The starting design is an 85-residue helical minibinder, modelled with its first two helices and the loop between them lying against a helix and nearby strands of an acetyltransferase from Desulfobacteraceae.

Target sequence: MHSKIQYSQVDASFTDKLTSFFESIHSNGWDKYFHPHPFNKKKAHEICHYNGGDLYFIQTMEKKICGYGMLRGWDEGYKIPSLGIIIHPDYRRKGLGEKFMVFLHERARKKGAKKIKLKVYPQNSRAIHLYRKLNYSFLGKEKGQLLAFVEL

Starting binder: EELISKEEREELWKFFIGFFNFVGLFDDYDPDDPDDEDHQMYQQMAKFYEKLSNGEFTQKDLKKFEKFMEKYKGFFEEFEREFLQ

Structure prediction before any mutation:
Amino acid sequence: MHSKIQYSQVDASFTDKLTSFFESIHSNGWDKYFHPHPFNKKKAHEICHYNGGDLYFIQTMEKKICGYGMLRGWDEGYKIPSLGIIIHPDYRRKGLGEKFMVFLHERARKKGAKKIKLKVYPQNSRAIHLYRKLNYSFLGKEKGQLLAFVEL
Amino acid sequence: EELISKEEREELWKFFIGFFNFVGLFDDYDPDDPDDEDHQMYQQMAKFYEKLSNGEFTQKDLKKFEKFMEKYKGFFEEFEREFLQ
């Protein structure tokens, strides 16, 4: 009846789906203002076989990936993880980005984080509004990106 | 073209950071409506920011920026009153 949103920590079983998702992002140019890493087959395999302290998740509906999210920095010993998120443009409705952010915040809390940081290009106005709605404050800059923080 | 001074650049950085914090108080705008005035204002701000972040912001750009702020005077008066004070 209603499509159910599911969240999964990525593993080897998602390799084909994540590869297709990454290649779609890159081939359509959706990585212009969101490029935390390359979006290609090699990276998708690497992420799906990753076994470290950082967290990588997919958001799915009807077994299709509609979003990809990450919390990184623990592998380098940082206490404040860096958040990254991208929602497939065909699914940019009904608050999927907000729901994924809430999920990522909860997972960061479970891992002991007190704050989350992120960087965002201001040209990504949809992300700017989402982050401000979730109480992130822009307190600095790094090259062409705004640096933002939220308290958990 | 003469680049703006170091002091002017730092003031603009503070202004832009404040702007992006303030704009988060708006409802989502429709990215498919290029005629929406709030959308147009935001896009122009992002273009000015890009020039500043690339180190390419000139005295001529500063004059253009001042005219742009005059075009959206009501918004920028509210922004300065509510966020920069």

All structures and binding outcomes here are computed, not measured.

On the binder's first helix, Phe20 nestles among target Pro122, Phe138 and Leu146, while Asn21 hydrogen-bonds to the target's backbone. From the second helix, binder Tyr42 and Tyr49 also close around target Pro122. Each design below mutates the best binder so far, called the parent.

## Design 1: The connecting loop

Binder Phe26 grazes target His129, and binder Tyr29 rests against it. For predicted binding, is p.Phe26Leu/p.Tyr29Phe an upgrade or a downgrade?

Result: A large downgrade, with no reliable placement on the target. The loop may need the lost ring or hydroxyl to hold its shape.

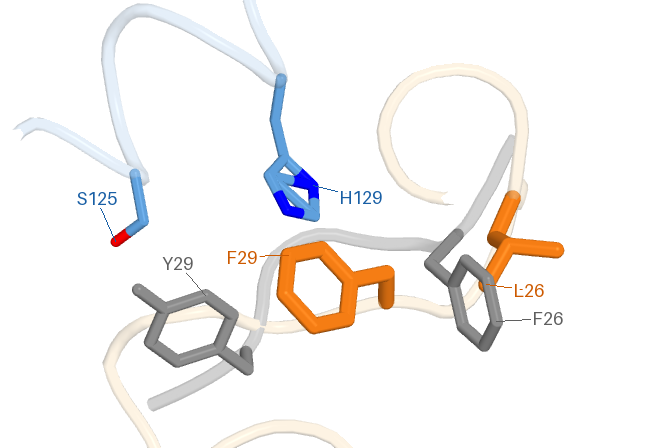
p.Phe26Leu/p.Tyr29Phe overlaid on the parent's pose, with old side chains gray, new ones orange, and target Ser125 and His129 blue. The close-ups each come from a single predicted structure, whose polar contacts are dashed; the text goes by what most predictions agree on, which may be fewer bonds.

## Design 2: Positions 21 and 46

Binder Asn21 hydrogen-bonds to the backbone of target Phe138 and, through its own backbone, to target Arg132. Binder Ala46 touches target Gln123. Would p.Asn21Asp/p.Ala46Ser disrupt modelled binding?

Result: Yes, severely, and no convincing complex is predicted. Aspartate's side chain cannot donate a hydrogen bond as asparagine's can, a plausible cause, though the serine may contribute.

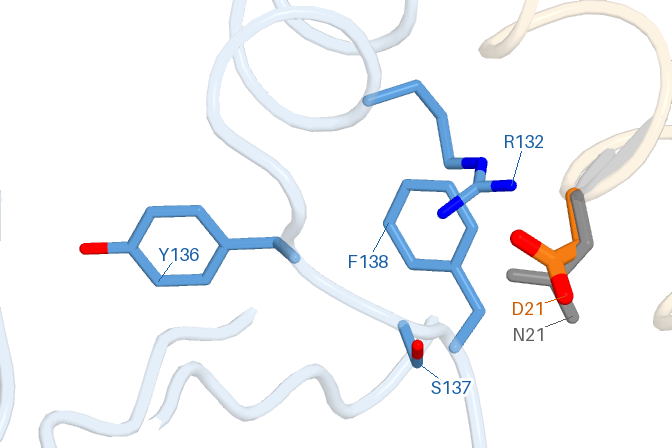
p.Asn21Asp overlaid on the parent's pose, beside target Arg132, Tyr136, Ser137 and Phe138.

## Design 3: Along the first helix

Binder Phe20 fills its hydrophobic patch, while Val23 and Gly24 brush target His129 and Arg132, respectively. Is predicted binding preserved, improved or reduced following p.Phe20Met/p.Val23Leu/p.Gly24Trp?

Result: Greatly reduced in the model, leaving the pose uncertain. Losing the ring at 20 or crowding a tryptophan into glycine's space could each be responsible.

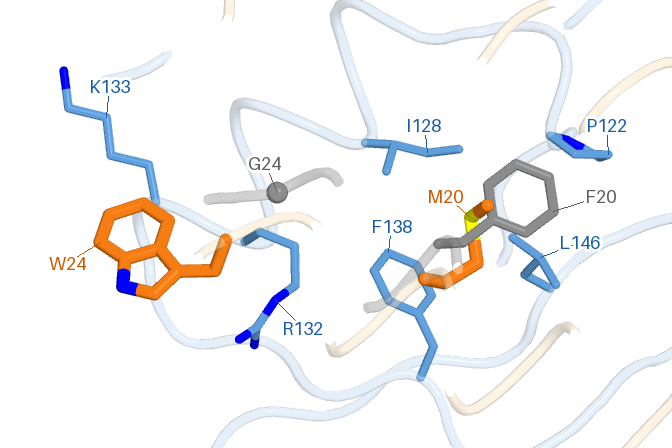
p.Phe20Met/p.Gly24Trp with target Pro122, Ile128, Arg132, Lys133, Phe138 and Leu146.

## Design 4: Positions 39 and 83

Binder His39, on the second helix, has no steady partner, and Phe83, on the fourth, skims target Arg132. Is p.His39Glu/p.Phe83Tyr predicted to bind more tightly than the parent?

Result: Yes, tighter binding is predicted, and this becomes the parent. Binder Glu39 hydrogen-bonds to target Ser125, whereas binder Tyr83 makes no lasting contact. A carboxylate suits a serine hydroxyl, suggesting the glutamate helps, but neither mutation is tested alone.

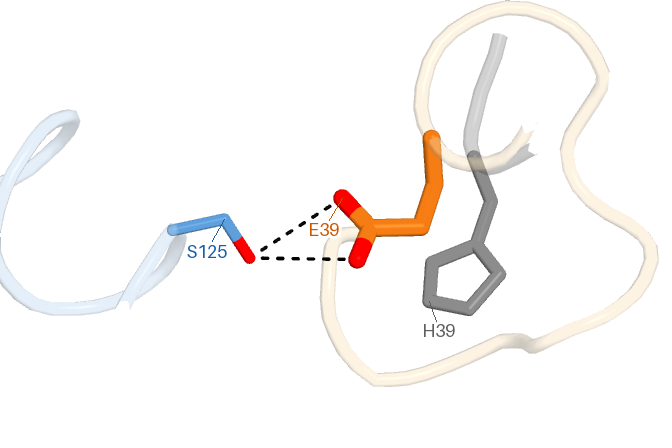
p.His39Glu beside target Ser125.

## Design 5: Two threonines

In this parent, binder Ile17 lightly touches target Phe138, Gly140 and Leu146, and binder Ser53 grazes target Gly144. What consequence does p.Ile17Thr/p.Ser53Thr have for predicted binding?

Result: Predicted binding becomes much weaker. Binder Thr17 brushes only target Phe138, and binder Thr53 keeps its light contact. Lost hydrophobic cover at 17 may outweigh gains elsewhere, including a salt bridge from binder Asp32 to target Arg92.

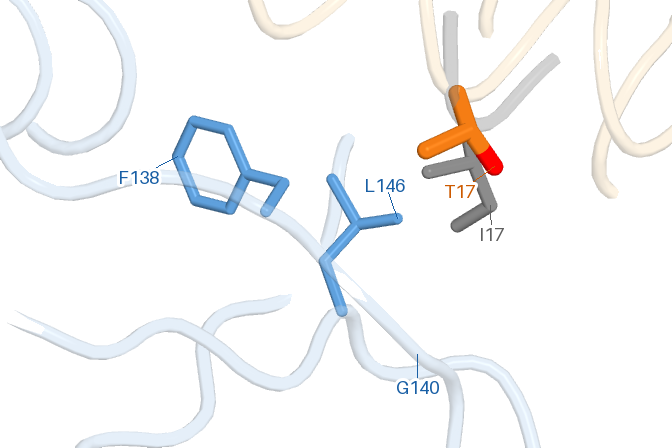
p.Ile17Thr with target Phe138, Gly140 and Leu146.

## Design 6: Along the second helix

Binder Ala46 sits against target Pro122 and Gln123, and binder Glu50 just reaches the latter. Could p.Ala46Gln/p.Glu50Asp weaken the modelled interaction?

Result: Yes, it is expected to weaken greatly, and no dependable pose emerges. A polar glutamine may fit poorly against proline, or aspartate may unsettle the helix.

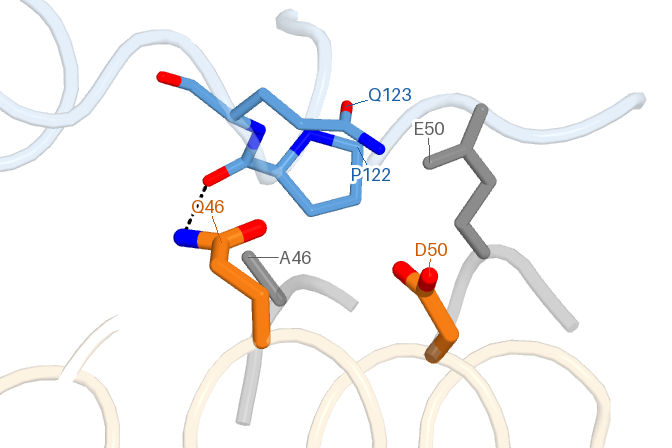
p.Ala46Gln/p.Glu50Asp beside target Pro122 and Gln123.

## Design 7: Three aromatic rings

Binder Phe20 and Tyr49 both press against target Pro122 and Leu146, while binder Tyr29 skims target Ser125 and His129. Is p.Phe20Leu/p.Tyr29Phe/p.Tyr49Thr a predicted upgrade or downgrade?

Result: A steep downgrade, without a trustworthy docking position. Leucine and threonine probably cover the hydrophobic patch less well than the rings do.

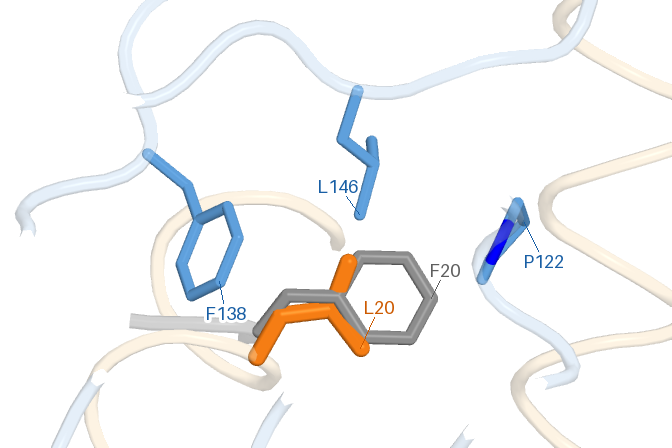
p.Phe20Leu with target Pro122, Phe138 and Leu146.

## Design 8: Positions 39 and 46

Binder Glu39 hydrogen-bonds to target Ser125, and binder Ala46 meets target Pro122 and Gln123. Would p.Glu39Gln/p.Ala46Leu disrupt modelled binding?

Result: No, predicted binding looks about the same, and the parent stays. Binder Gln39 loses the hydrogen bond, while Leu46 keeps alanine's partners. The first helix gains contacts with target Gly140 and Arg132, but binder Tyr49 leaves target Leu146. Gains and losses may cancel, and position 46 seems to have room for a larger nonpolar group.

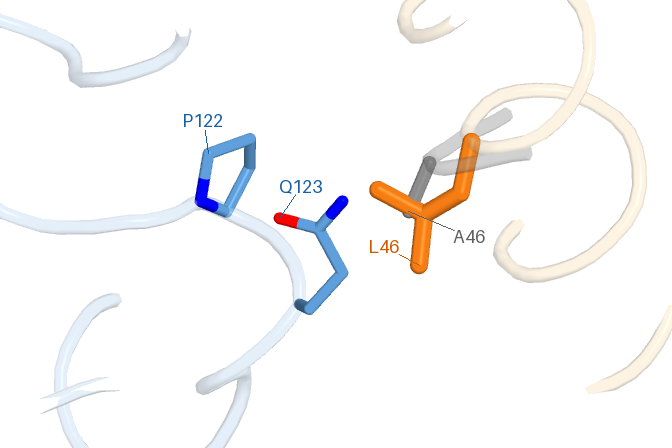
p.Ala46Leu beside target Pro122 and Gln123.

## Design 9: Positions 20, 49 and 50

Binder Phe20 and Tyr49 share target Pro122 and Leu146, and binder Glu50 grazes target Gln123. Is predicted binding preserved, improved or reduced following p.Phe20Leu/p.Tyr49Gln/p.Glu50Gln?

Result: Sharply reduced, with no credible complex predicted. As in design 7, both rings are gone, which again suggests that this patch prefers broad aromatic surfaces.

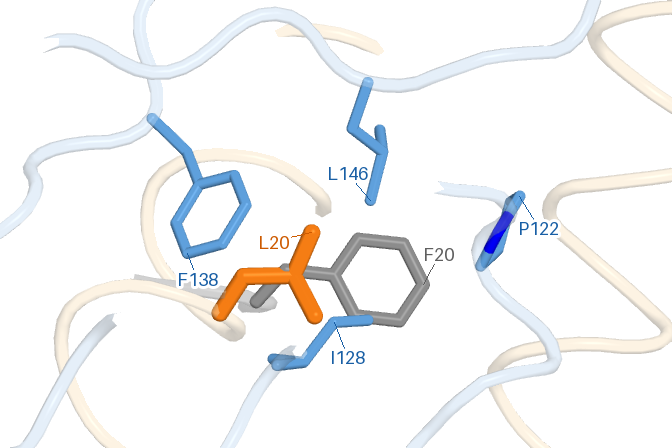
p.Phe20Leu with target Pro122, Ile128, Phe138 and Leu146.

## Design 10: Tryptophan at 49

Binder Tyr49 lies across target Pro122, Gly144 and Leu146. Is p.Tyr49Trp predicted to bind more tightly than the parent?

Result: Yes, more tightly in the model, and the mutation is carried forward. Binder Trp49 keeps those partners, reaches target Lys141 and hydrogen-bonds to the backbone of target Gly144. The indole's larger face and NH donor probably explain the gain. The first helix also adds contacts, though the same ones appear in design 8 without net benefit.

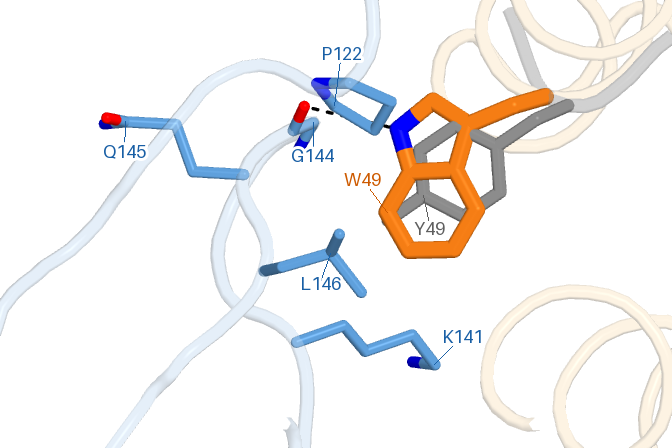
p.Tyr49Trp with target Pro122, Lys141, Gly144, Gln145 and Leu146.

## Design 11: Positions 13 and 43

Binder Trp13, on the first helix, leans on target Lys141, and binder Gln43, on the second, hydrogen-bonds to the backbone of target Gln123. What does p.Trp13Thr/p.Gln43Lys do to predicted binding?

Result: Predicted binding becomes weaker. Binder Thr13 still touches the target lysine, but binder Lys43 finds no steady partner. Backbone hydrogen bonds from binder Gly24 and Phe26 to target His129 also disappear. The smaller surface at 13 or the missing amide at 43 could be the cause.

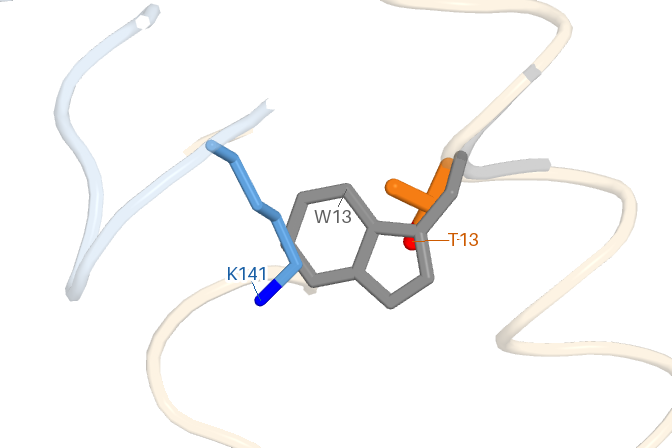
p.Trp13Thr beside target Lys141.

## Design 12: Positions 20 and 50

Binder Phe20 contacts target Pro122, Phe138 and Leu146, and binder Glu50 now hydrogen-bonds to target Gln123. Could p.Phe20Glu/p.Glu50Gln weaken the modelled interaction?

Result: Yes, a large loss is predicted, and the binder has no settled position. Burying a charge among hydrophobic residues is costly, making Glu20 the likelier cause.

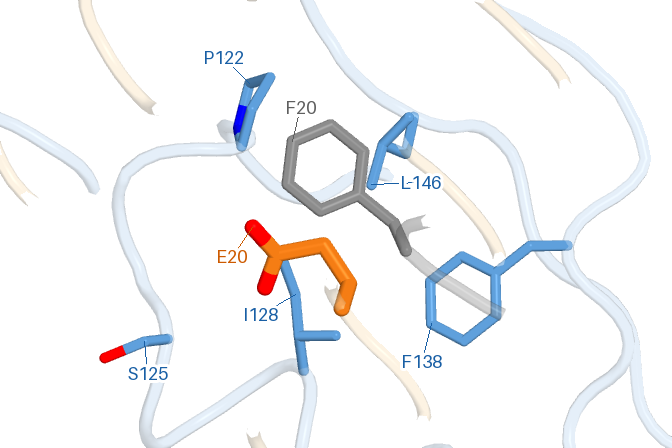
p.Phe20Glu with target Pro122, Ser125, Ile128, Phe138 and Leu146.

## Design 13: Facing the target helix

Binder Leu25 touches target Arg132, and binder Pro31 touches target Ser125 and Arg126. Binder Tyr42 lies against target Pro122, Ser125 and Ile128, hydrogen-bonding to the proline's backbone. Is p.Leu25Gln/p.Pro31Ala/p.Tyr42His a predicted upgrade or downgrade?

Result: An upgrade, and the new parent. Binder Gln25 hydrogen-bonds to target Arg132, and binder Ala31 retains target Arg126. Binder His42 keeps the backbone bond and still meets target Ser125 and Ile128. An amide plausibly suits arginine better than leucine does, though the histidine may also help.

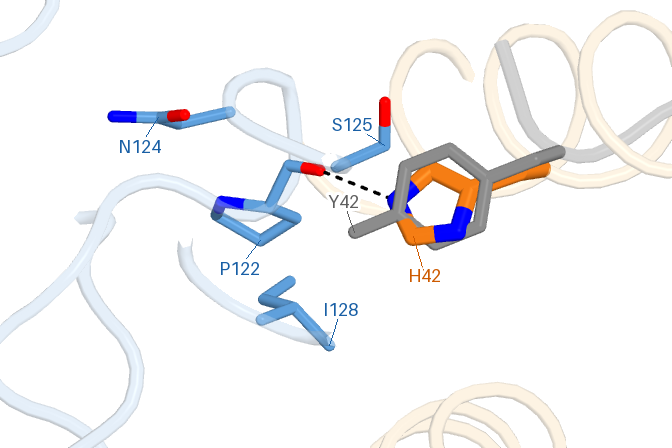
p.Tyr42His with target Pro122, Asn124, Ser125 and Ile128.

## Design 14: Proline at 31

In the binder's loop, Ala31 rests on target Arg126. Would the reversion p.Ala31Pro disrupt modelled binding?

Result: No, predicted binding looks undisturbed, and the parent keeps alanine. Proline regains target Ser125 while binder Tyr29 loses its packing against target His129. This suggests that the previous gain comes from Gln25, His42 or both.

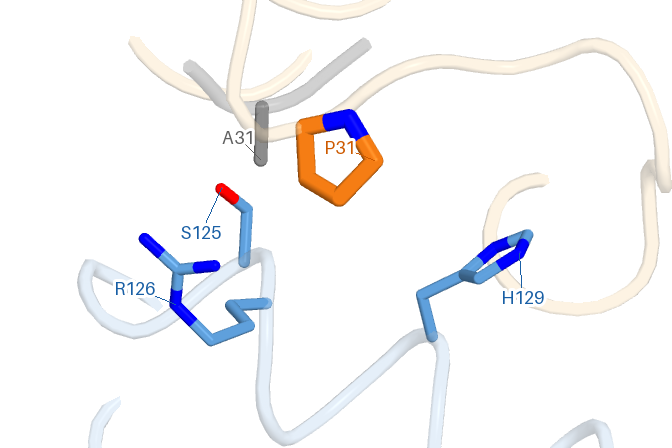
p.Ala31Pro with target Ser125, Arg126 and His129.

## Design 15: Positions 13, 31 and 43

Binder Trp13, Ala31 and Gln43 engage target Lys141, Arg126 and the Gln123 backbone, respectively. Is predicted binding preserved, improved or reduced following p.Trp13Asp/p.Ala31Glu/p.Gln43Leu?

Result: Greatly reduced in the prediction. Binder Asp13 forms a salt bridge with target Lys141, and binder Glu31 hydrogen-bonds to target His129, but binder positions 43 and 49 lose their hydrogen bonds to the target's backbone. The new polar contacts may not repay the cost of pulling charges from water. As in design 11, Trp13 and Gln43 go together, so their roles cannot be separated.

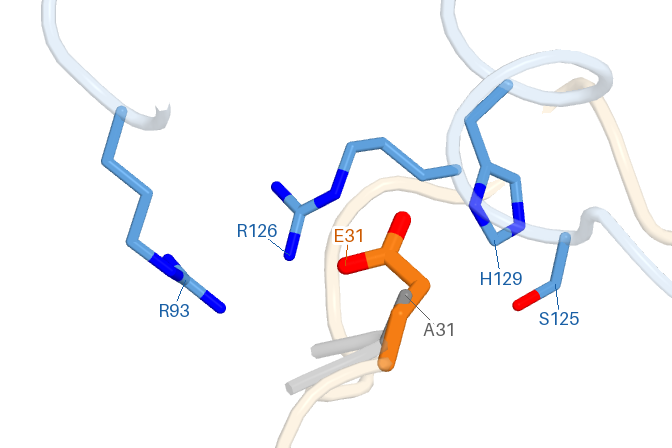
p.Ala31Glu with target Arg93, Ser125, Arg126 and His129.

## Design 16: Phenylalanine at 49

Binder Trp49 spans target Pro122, Lys141, Gly144, Gln145 and Leu146, hydrogen-bonding to the glycine's backbone. Is p.Trp49Phe predicted to bind more tightly than the parent?

Result: No, far less tightly, with no reliable pose predicted. Phenylalanine is smaller and has no polar group. Tyrosine supports a pose in earlier parents without that hydrogen bond, so the position may need both ring area and a polar edge.

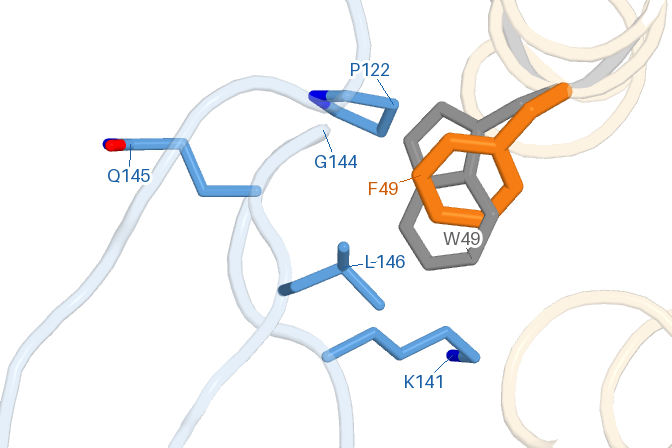
p.Trp49Phe overlaid on the parent's pose, with target Pro122, Lys141, Gly144, Gln145 and Leu146.

## What this target wants

Design 13 is the best overall, with a confidently modelled interface and far better predicted binding than the start. It carries p.Leu25Gln/p.Pro31Ala/p.His39Glu/p.Tyr42His/p.Tyr49Trp/p.Phe83Tyr.

Final binder: EELISKEEREELWKFFIGFFNFVGQFDDYDADDPDDEDEQMHQQMAKFWEKLSNGEFTQKDLKKFEKFMEKYKGFFEEFEREYLQ

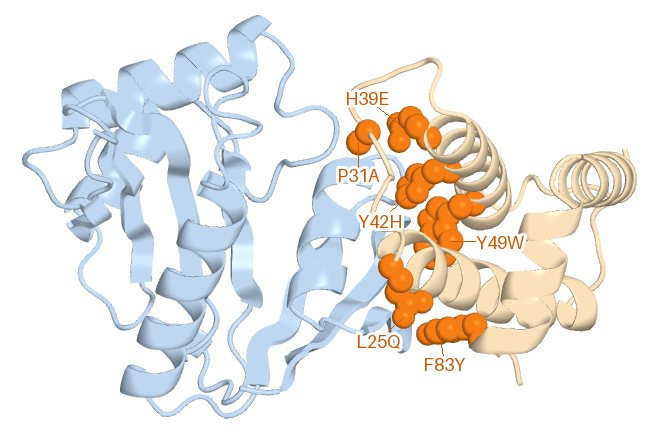
The final complex, with the target pale blue, the binder pale orange and side chains that differ from the start as orange spheres.

The predictions favor aromatic cover over target Pro122, Phe138 and Leu146. Tryptophan at binder position 49 has the clearest support, from single mutations. Binder Phe20 and Ile17 complete the patch, with Trp13 on target Lys141, although their evidence comes from combined changes.

Around that core, the favored design hydrogen-bonds to the target's backbone through Asn21, His42 and Gln43, and to target Arg132 and Ser125 through binder Gln25 and Glu39. The binder's acidic Asp30 and Asp32 pair with target Arg93, and Asp32 also with target Arg126. Binder position 31 accepts alanine or proline, and 46 appears to accept alanine or leucine.

The predictions argue against shrinking the aromatic side chains at 13, 20 and 49, putting charge or small polar groups into the hydrophobic patch, and trading away backbone hydrogen bonds, even for a new salt bridge.